Reshaping a nanobody against a bacterial transcriptional regulator

The target is a transcriptional regulator from Enterobacterales, and the sequence used here may be just one domain of it. The binding site lies toward its N-terminus, where a short loop leads into helices bearing aromatic and acidic side chains.

Target sequence: MKLTTHKELHDKWMKDPEYRAAYEEETRKERLQETLQQWREHAGLTRQEIAKIMGVNASTVSRMESNVDKASINTLARYAKACGVENPIIAL

Starting nanobody sequence: QVQLQESGGGLVQAGGSLRLSCTVSGRLGSMSFIGWFRQAAGKGREFVAAMFWARGKTYHTDSVKGRFTISKDSAKNTMYLQMNSLKPEDTAVYYCAHWDMLYVGSDDEDGFNWGQGTQVTVSS

Folding the sequences together gives this model.
Amino acid sequence: MKLTTHKELHDKWMKDPEYRAAYEEETRKERLQETLQQWREHAGLTRQEIAKIMGVNASTVSRMESNVDKASINTLARYAKACGVENPIIAL
Amino acid sequence: QVQLQESGGGLVQAGGSLRLSCTVSGRLGSMSFIGWFRQAAGKGREFVAAMFWARGKTYHTDSVKGRFTISKDSAKNTMYLQMNSLKPEDTAVYYCAHWDMLYVGSDDEDGFNWGQGTQVTVSS
Repeated sequence: MKLTTHKELHDKWMKDPEYRAAYEEETRKERLQETLQQWREHAGLTRQEIAKIMGVNASTVSRMESNVDKASINTLARYAKACGVENPIIAL
Repeated sequence: QVQLQESGGGLVQAGGSLRLSCTVSGRLGSMSFIGWFRQAAGKGREFVAAMFWARGKTYHTDSVKGRFTISKDSAKNTMYLQMNSLKPEDTAVYYCAHWDMLYVGSDDEDGFNWGQGTQVTVSS
């Protein structure tokens, strides 16, 4: 029995500018969060250890990660450096 | 984690109206959709209407545009489907569903969290 799927609705609704804008905004945020997570995991560091290297509280790192799409380029560079990433590349 | 409870189904004459309710238990994310599907006897579930919960944008299948209106009461975490000018072909089990905009379903899953369903029967 054929069921309506998420993909079918998504593909149809991507033609709606409001739906597409929300999707692109949230997808970009997720990509940034995944990138930071991959840097941290590759470095073998906890958020607390990264915070120590950056000279901030662990809660500051957590808030930055939760709102990563609003982080400054400088903040992202400091995070990357704390994770040992010398030439960070971000796909948007 | 999100649980859905439908109510408001029943028997109604053609041309009549019904209001379905879907009460949501649990936390809805910023990208959540709550919507209605229906399944007539011997057929697959088809999309009826949905709301992008946080932003209020609504979507309807063509056959119900102008007749069905979806709305919410945020304080009660409840979505409503007002069904007017009902026709016998609207007869079906109506299901409330929740999904996330960013969910990418697998071949084994349809990507929706389903309620139990409520029967709507429209007599001629």

Residues are numbered sequentially along each chain, not by an antibody scheme. All structures and binding effects described here are computed predictions rather than measurements.

In the starting model, the binder's three variable loops, CDR1, CDR2 and CDR3, all touch the target, helped by framework residues Phe37, Arg45 and Phe47. Each variant adds substitutions to the best design so far and is compared with it.

1. K57R/S106L is predicted to have essentially no effect on binding. In the binder's CDR2, Lys57 forms a salt bridge with target Asp16, and arginine keeps it while also pairing with target Glu18. Either cation appears to suit this acidic spot. CDR3 position 106 has no lasting contact as serine or leucine. The starting design is retained.

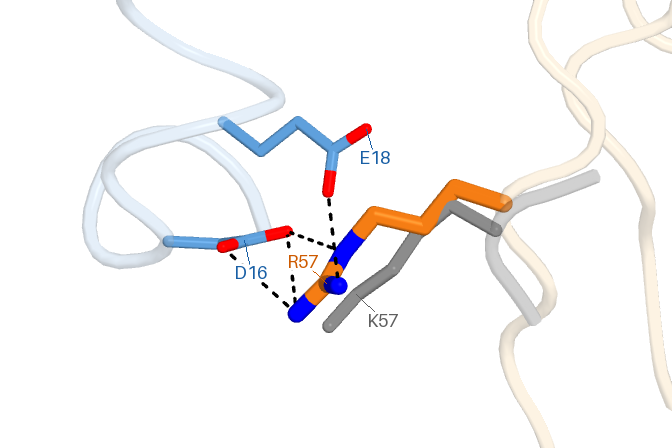
K57R beside target Asp16 and Glu18, with the old side chain gray, the new one orange and target residues blue. Throughout, dashed lines are the polar contacts of just the one model drawn; a bond that most other predictions lack is treated as absent in the text.

2. Y59P/F112L is expected to leave the nanobody a weaker binder, and is set aside. Tyr59 in CDR2 lies against target Trp13, Asp16 and Tyr19 and hydrogen-bonds to Asp16, while Phe112 in CDR3 covers target Thr5, His6 and Leu9. The variant cannot be placed reliably on the target. Losing either aromatic ring could matter, and proline may also strain the backbone.

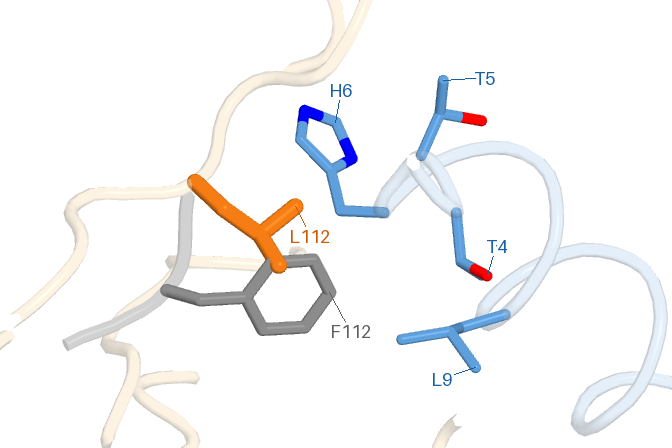
F112L with target Thr4, Thr5, His6 and Leu9.

3. Engineered into the starting design, F33Y/Y59D greatly loosens predicted binding and is dropped. The binder's Phe33, in CDR1, shares target Trp13 and Tyr19 with Tyr59. With no trustworthy model of the new complex, the cause is conjecture: aspartate would replace a ring with a negative charge near target Asp16, and the hydroxyl added at 33 might crowd the aromatic cluster.

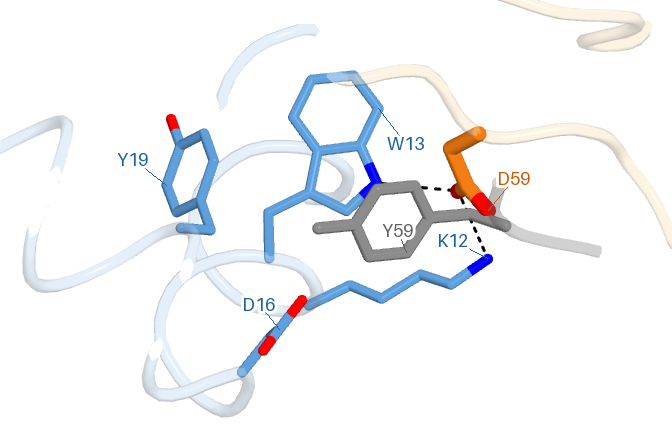
Y59D with target Lys12, Trp13, Asp16 and Tyr19.

4. F33N/R55Y likely disfavors complex formation, so it is not kept. The binder's Asn33 only grazes target Trp13 and Tyr19, where phenylalanine packed. In CDR2, Tyr55 still rests on target Ala22 but cannot reproduce the salt bridge from Arg55 to target Glu25. Binder Met101 also loses its backbone hydrogen bond to target His6. Reduced nonpolar burial and lost charge pairing are both plausible causes.

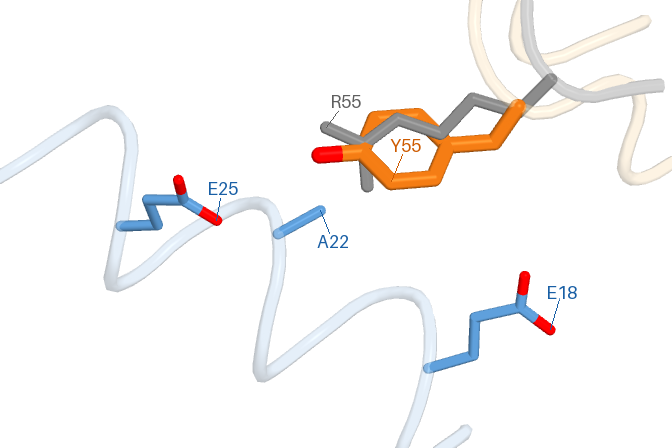
R55Y with target Glu18, Ala22 and Glu25.

5. Once R55G/Y59S is in the sequence, predicted affinity is lower, and the starting design stands. The binder's Gly55 gives up both target Ala22 and Glu25. Ser59 hydrogen-bonds to target Trp13 but lacks tyrosine's broad packing surface. The nanobody shifts, gaining CDR1 contacts while framework Phe37 and Phe47 part from target Thr4 and Trp13, respectively. This suggests that the CDR2 side chains help set its orientation.

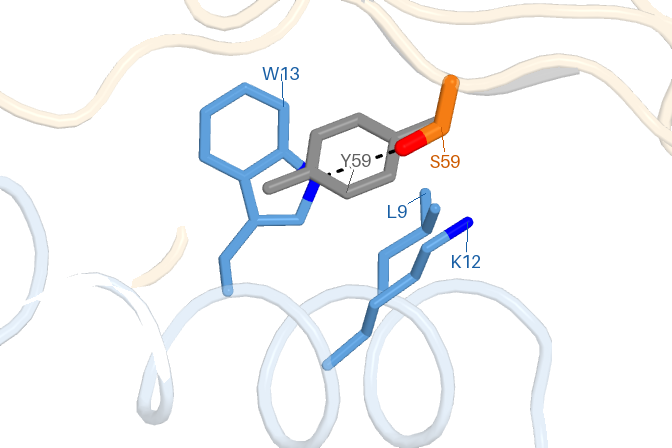
Y59S with target Leu9, Lys12 and Trp13, the old binder laid onto the new pose.

6. Once R55W/L102W is introduced, the modelled interaction with the target weakens, and the pair is discarded. The binder's Trp55 finds no stable partner, so the salt bridge to target Glu25 is again lost. In CDR3, Leu102 spans target Tyr23, Glu26 and Glu30, whereas tryptophan touches only Glu26. A larger side chain does not necessarily make a larger interface.

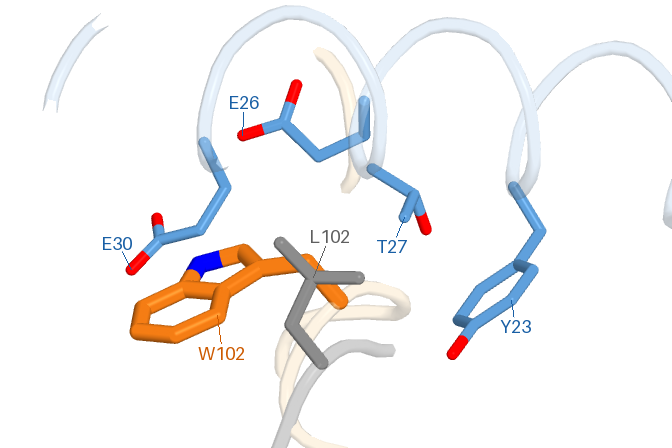
L102W with target Tyr23, Glu26, Thr27 and Glu30.

7. L102A/Y103L comes out about neutral for predicted binding and is not adopted. The binder's Ala102 loses leucine's packing against target Tyr23, Glu26 and Glu30, and Leu103 loses tyrosine's faint touch on target His6. Those contacts seem dispensable here, unless the two substitutions offset each other.

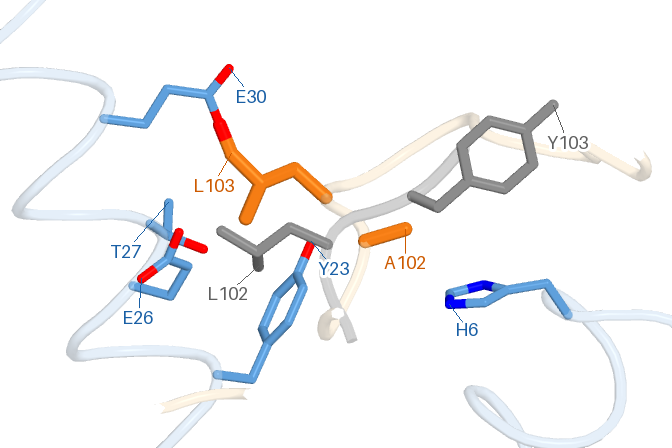
L102A/Y103L with target His6, Tyr23, Glu26, Thr27 and Glu30.

8. W99L/S106E is predicted to make the nanobody a stronger binder, and both substitutions are carried forward. In CDR3, Trp99 packs against target His6, Leu9 and Trp13, whereas leucine merely brushes Leu9. Binder Glu106, like the serine before it, makes no steady contact. CDR1 does gain ground, with Ser30 hydrogen-bonding to target Glu26 and Met31 reaching target Tyr19, but binder Tyr59 and Met101 lose contacts. The contacts do not clearly explain the gain.

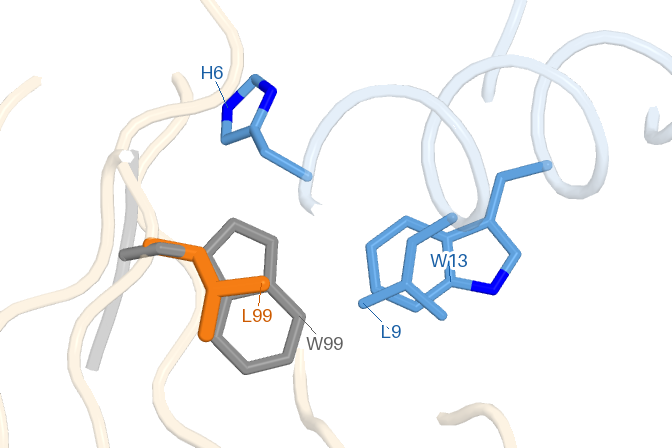
W99L with target His6, Leu9 and Trp13.

9. Added to this new best design, R55K/D100G sharply loosens computed binding and is rejected. At this stage the binder's Arg55 forms salt bridges with target Glu25 and Glu26, and the backbone of Asp100 in CDR3 hydrogen-bonds to target His6. No dependable binding geometry emerges for the variant. Lysine keeps the charge but lacks arginine's broad hydrogen-bonding tip, and glycine could make CDR3 too flexible. Either might be responsible.

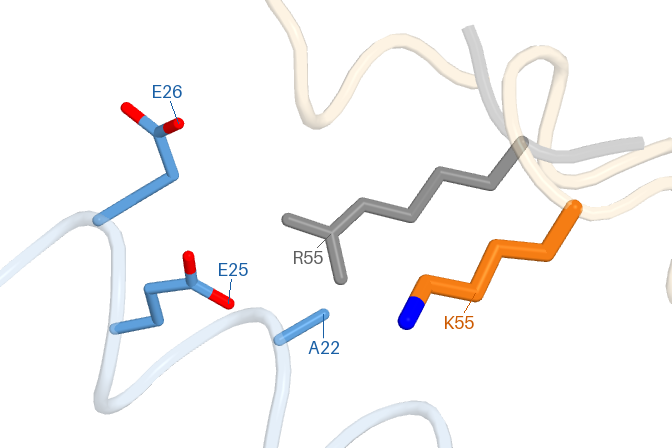
R55K with target Ala22, Glu25 and Glu26.

10. S30N/D110S likely leaves complex formation unaffected, and the best design so far is unchanged. The binder's Asn30 still leans on target Glu26 but loses serine's hydrogen bond, which therefore seems to contribute little. CDR3 position 110 only skims target His6 as either aspartate or serine.

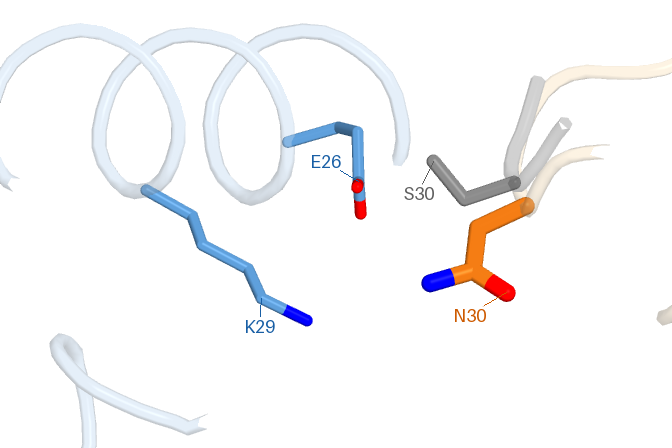
S30N with target Glu26 and Lys29.

11. With Y59A/L99A in the sequence, expected affinity is far lower, and the variant is abandoned. Alanine removes the ring with which binder Tyr59 meets target Trp13 and Asp16, and shortens Leu99, already only just touching target Leu9. The resulting complex is too uncertain to interpret. Still, four different replacements of Tyr59 have now accompanied poorer predictions, which points to a role for its ring, although none was tested alone.

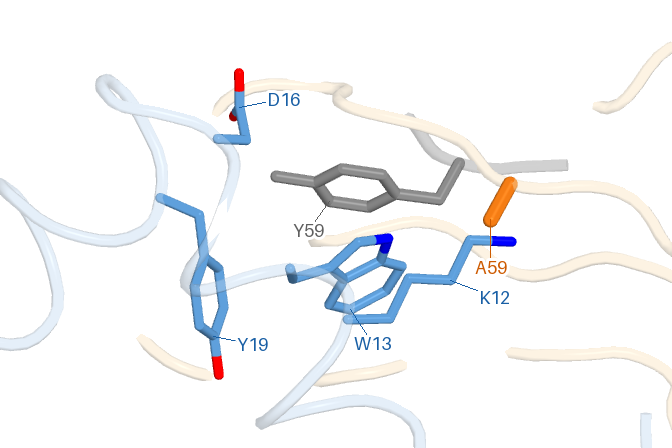
Y59A with target Lys12, Trp13, Asp16 and Tyr19.

12. Once M31R/L99W is introduced, the predicted interaction strengthens, making this the best design so far. In CDR1, Met31 lay across target Tyr19, Ala22, Tyr23 and Glu26. Arginine keeps only the Glu26 packing but adds a salt bridge to target Glu30, a natural match for this acidic helix. Restoring the binder's Trp99 recovers packing on target His6, Leu9 and Trp13, while binder Met101 gains target Ala22 and Tyr23. Either substitution may contribute. The design now differs from the start by M31R/S106E.

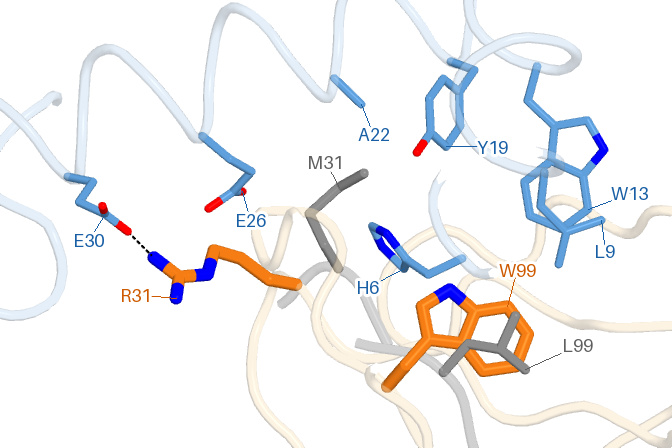
M31R/L99W with target His6, Leu9, Trp13, Tyr19, Ala22, Glu26 and Glu30.

13. R31K/V104S has no appreciable effect in the prediction, so the binder keeps Arg31 and Val104. Lysine reproduces both the packing on target Glu26 and the salt bridge to target Glu30, suggesting that the charge matters more than which residue supplies it. CDR3 position 104 has no persistent contact before or after.

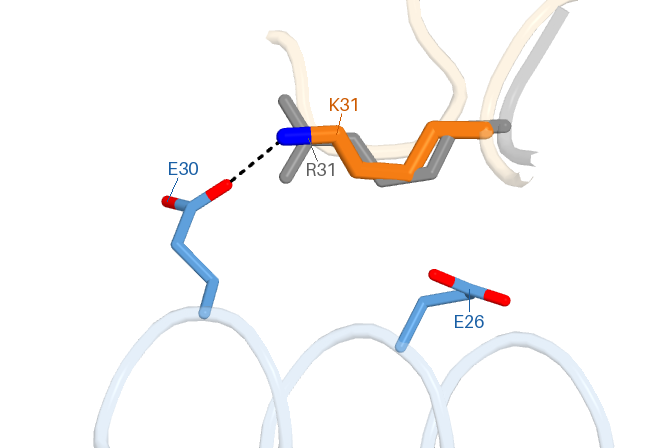
R31K with target Glu26 and Glu30.

14. M101L/F112W is expected to leave the nanobody an equally good binder, and is not carried forward. In CDR3, Leu101 covers target Tyr19, Ala22 and Tyr23 as methionine does, and also reaches target Glu26. The binder's Trp112 retains target Thr5 and His6 but loses Leu9. Both positions appear to accept these chemically similar replacements.

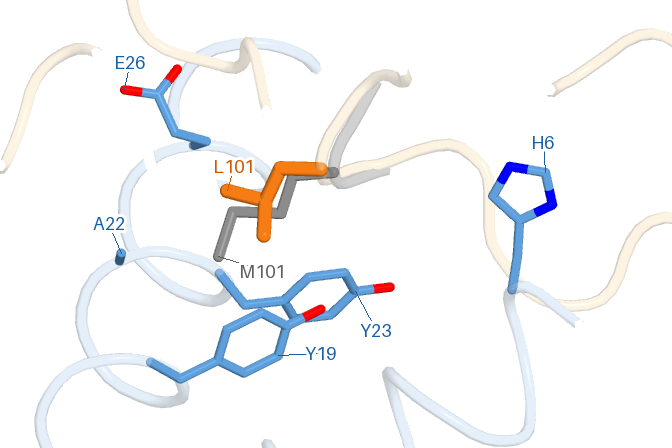
M101L with target His6, Tyr19, Ala22, Tyr23 and Glu26.

15. Built into the best design so far, R31L/M101I loosens modelled binding and is set aside. The binder's Leu31 still packs on target Glu26 but cannot form a salt bridge with target Glu30, and neighboring Ser30 loses its hydrogen bond to Glu26. Binder Ile101 touches the same residues as leucine did in the previous variant. The lost charge is thus the likelier cause, though isoleucine's different branching could also count.

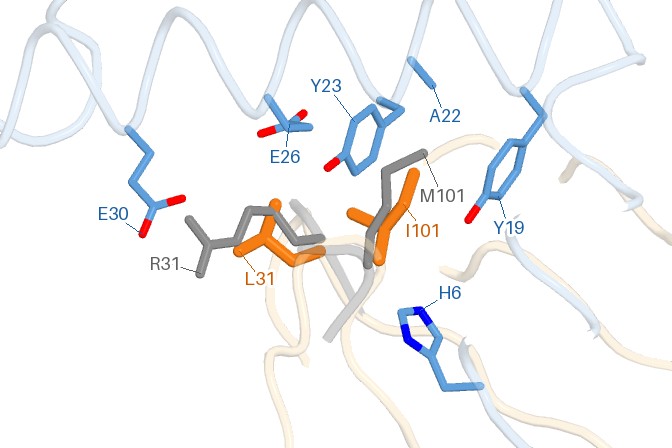
R31L/M101I with target His6, Tyr19, Ala22, Tyr23, Glu26 and Glu30.

16. S30G/L102G likely disfavors complex formation strongly, and is dropped. The binder's Gly30 loses the hydrogen bond to target Glu26. Gly102 leaves target Tyr23, Glu26 and Glu30, and its backbone hydrogen-bonds to target His10 instead. Variants carrying Asn30 or Ala102 shed similar contacts without a predicted penalty, so glycine's flexibility, perhaps letting a loop rearrange, is a better explanation than the missing contacts alone.

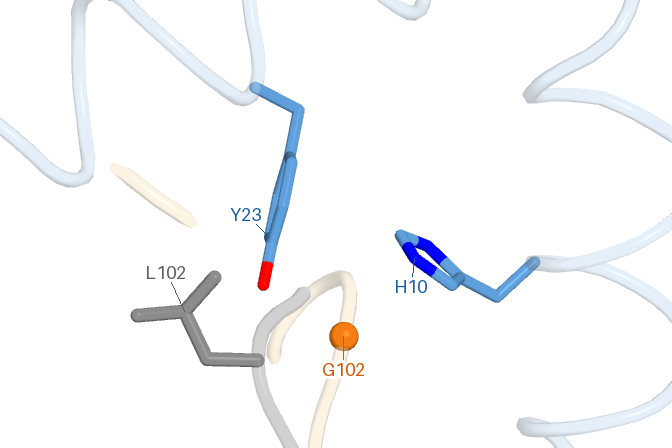
L102G with target His10 and Tyr23, the old binder laid onto the new pose.

17. Once F52N/Y103D is in the sequence, predicted affinity is higher, and both substitutions are kept. Yet each reduces direct contact. In CDR2, Asn52 only grazes target Ala22, where phenylalanine packed, and in CDR3, Asp103 loses the backbone hydrogen bond that Tyr103 had come to make with target His6. Nearby, binder Arg55, Leu102 and Val104 gain packing on target Glu26, Thr27 and His6, respectively, while Phe47 loses target Thr4 and Tyr59 its hydrogen bond to target Asp16. Smaller side chains may let the loops settle more closely, but this explanation is tentative.

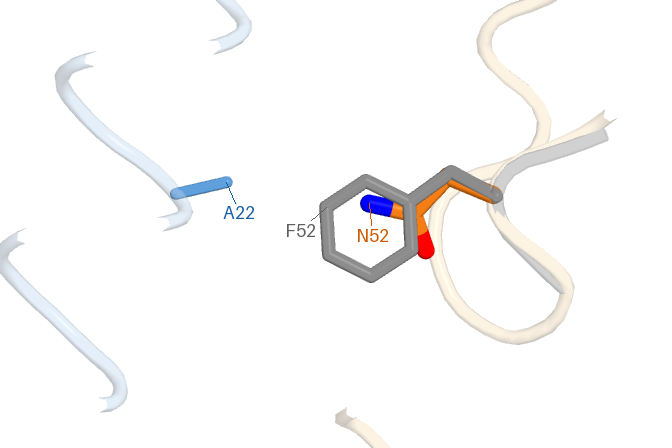
F52N with target Ala22.

18. With R31E/L102I introduced, the interaction is predicted to weaken, and the best design so far stays. The binder's Glu31 loses the salt bridge to target Glu30 and puts a negative charge near target Glu25 and Glu26. Binder Arg55 also loses its salt bridge to Glu26. Ile102 keeps target Glu26, Thr27 and Glu30 but loses Tyr23. Since a variant with Ala102 was tolerated, charge repulsion seems the more probable cause.

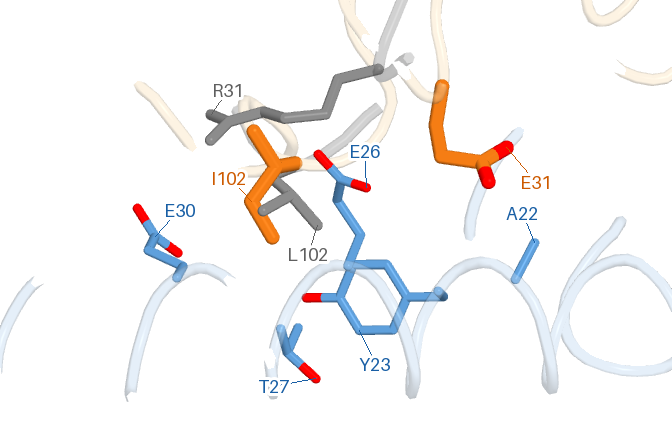
R31E/L102I with target Ala22, Tyr23, Glu26, Thr27 and Glu30.

19. N52W/W99F is unfavorable for predicted binding and is not adopted. The binder's Trp52 packs on target Glu18, Tyr19 and Ala22, far more than asparagine does, but nearby Arg55 loses its packing and its salt bridge to target Glu25. Binder Phe99 keeps target His6 and Trp13 but not Leu9. Because an earlier variant improved with leucine at 99, displacement of Arg55 by the bulky Trp52 is the more persuasive reading, though unproven.

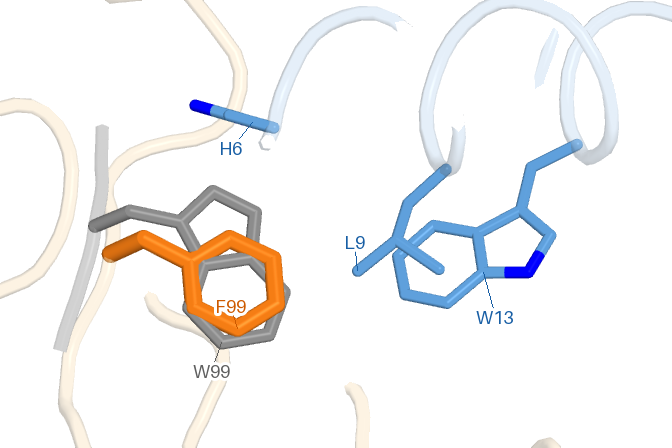
W99F with target His6, Leu9 and Trp13.

The best design overall is variant 17, which carries M31R/F52N/Y103D/S106E relative to the start. It is predicted to bind far better than the starting nanobody, and its interface is modelled with confidence.

Final sequence: QVQLQESGGGLVQAGGSLRLSCTVSGRLGSRSFIGWFRQAAGKGREFVAAMNWARGKTYHTDSVKGRFTISKDSAKNTMYLQMNSLKPEDTAVYYCAHWDMLDVGEDDEDGFNWGQGTQVTVSS

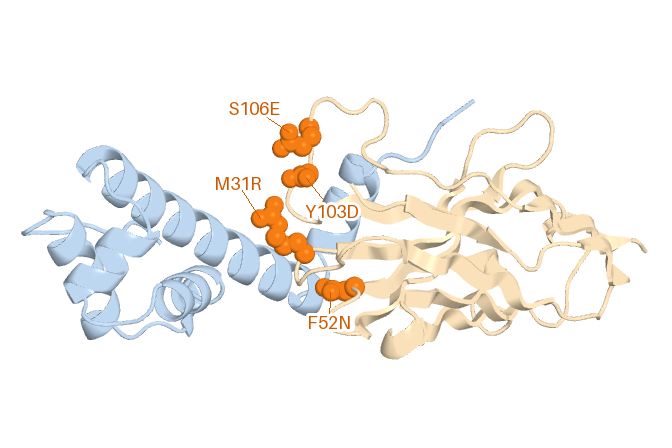
The whole final complex, with the target pale blue, the binder pale orange and the side chains that differ from the start as orange spheres.

What this target wants from a binder must be inferred with care, since every substitution was tested with a partner. Around target Trp13 and Tyr19, the predictions favor keeping the binder's aromatic Phe33 and Tyr59. Binder Phe47, Trp99 and Phe112 extend this packing over target Leu9, although position 99 has some latitude and 112 accepts tryptophan. Methionine or leucine at binder position 101 suits target Tyr19, Ala22 and Tyr23. The backbones of binder Arg45 and Asp110 hydrogen-bond to target Thr4 and His6.

Along the target's acidic face, the predictions favor positive charge: arginine or lysine at binder position 31 for Glu30, arginine at 55 for Glu25 and Glu26, and lysine or arginine at 57 for Asp16 and Glu18. The best design also has the small, polar Asn52, along with Asp103 and Glu106, whose individual contributions remain unexplained.

The predictions argue against stripping the ring from binder position 33 or 59, replacing Arg55, putting a neutral or acidic residue in place of Arg31, crowding position 52 with tryptophan, and introducing glycine into the contacting loops.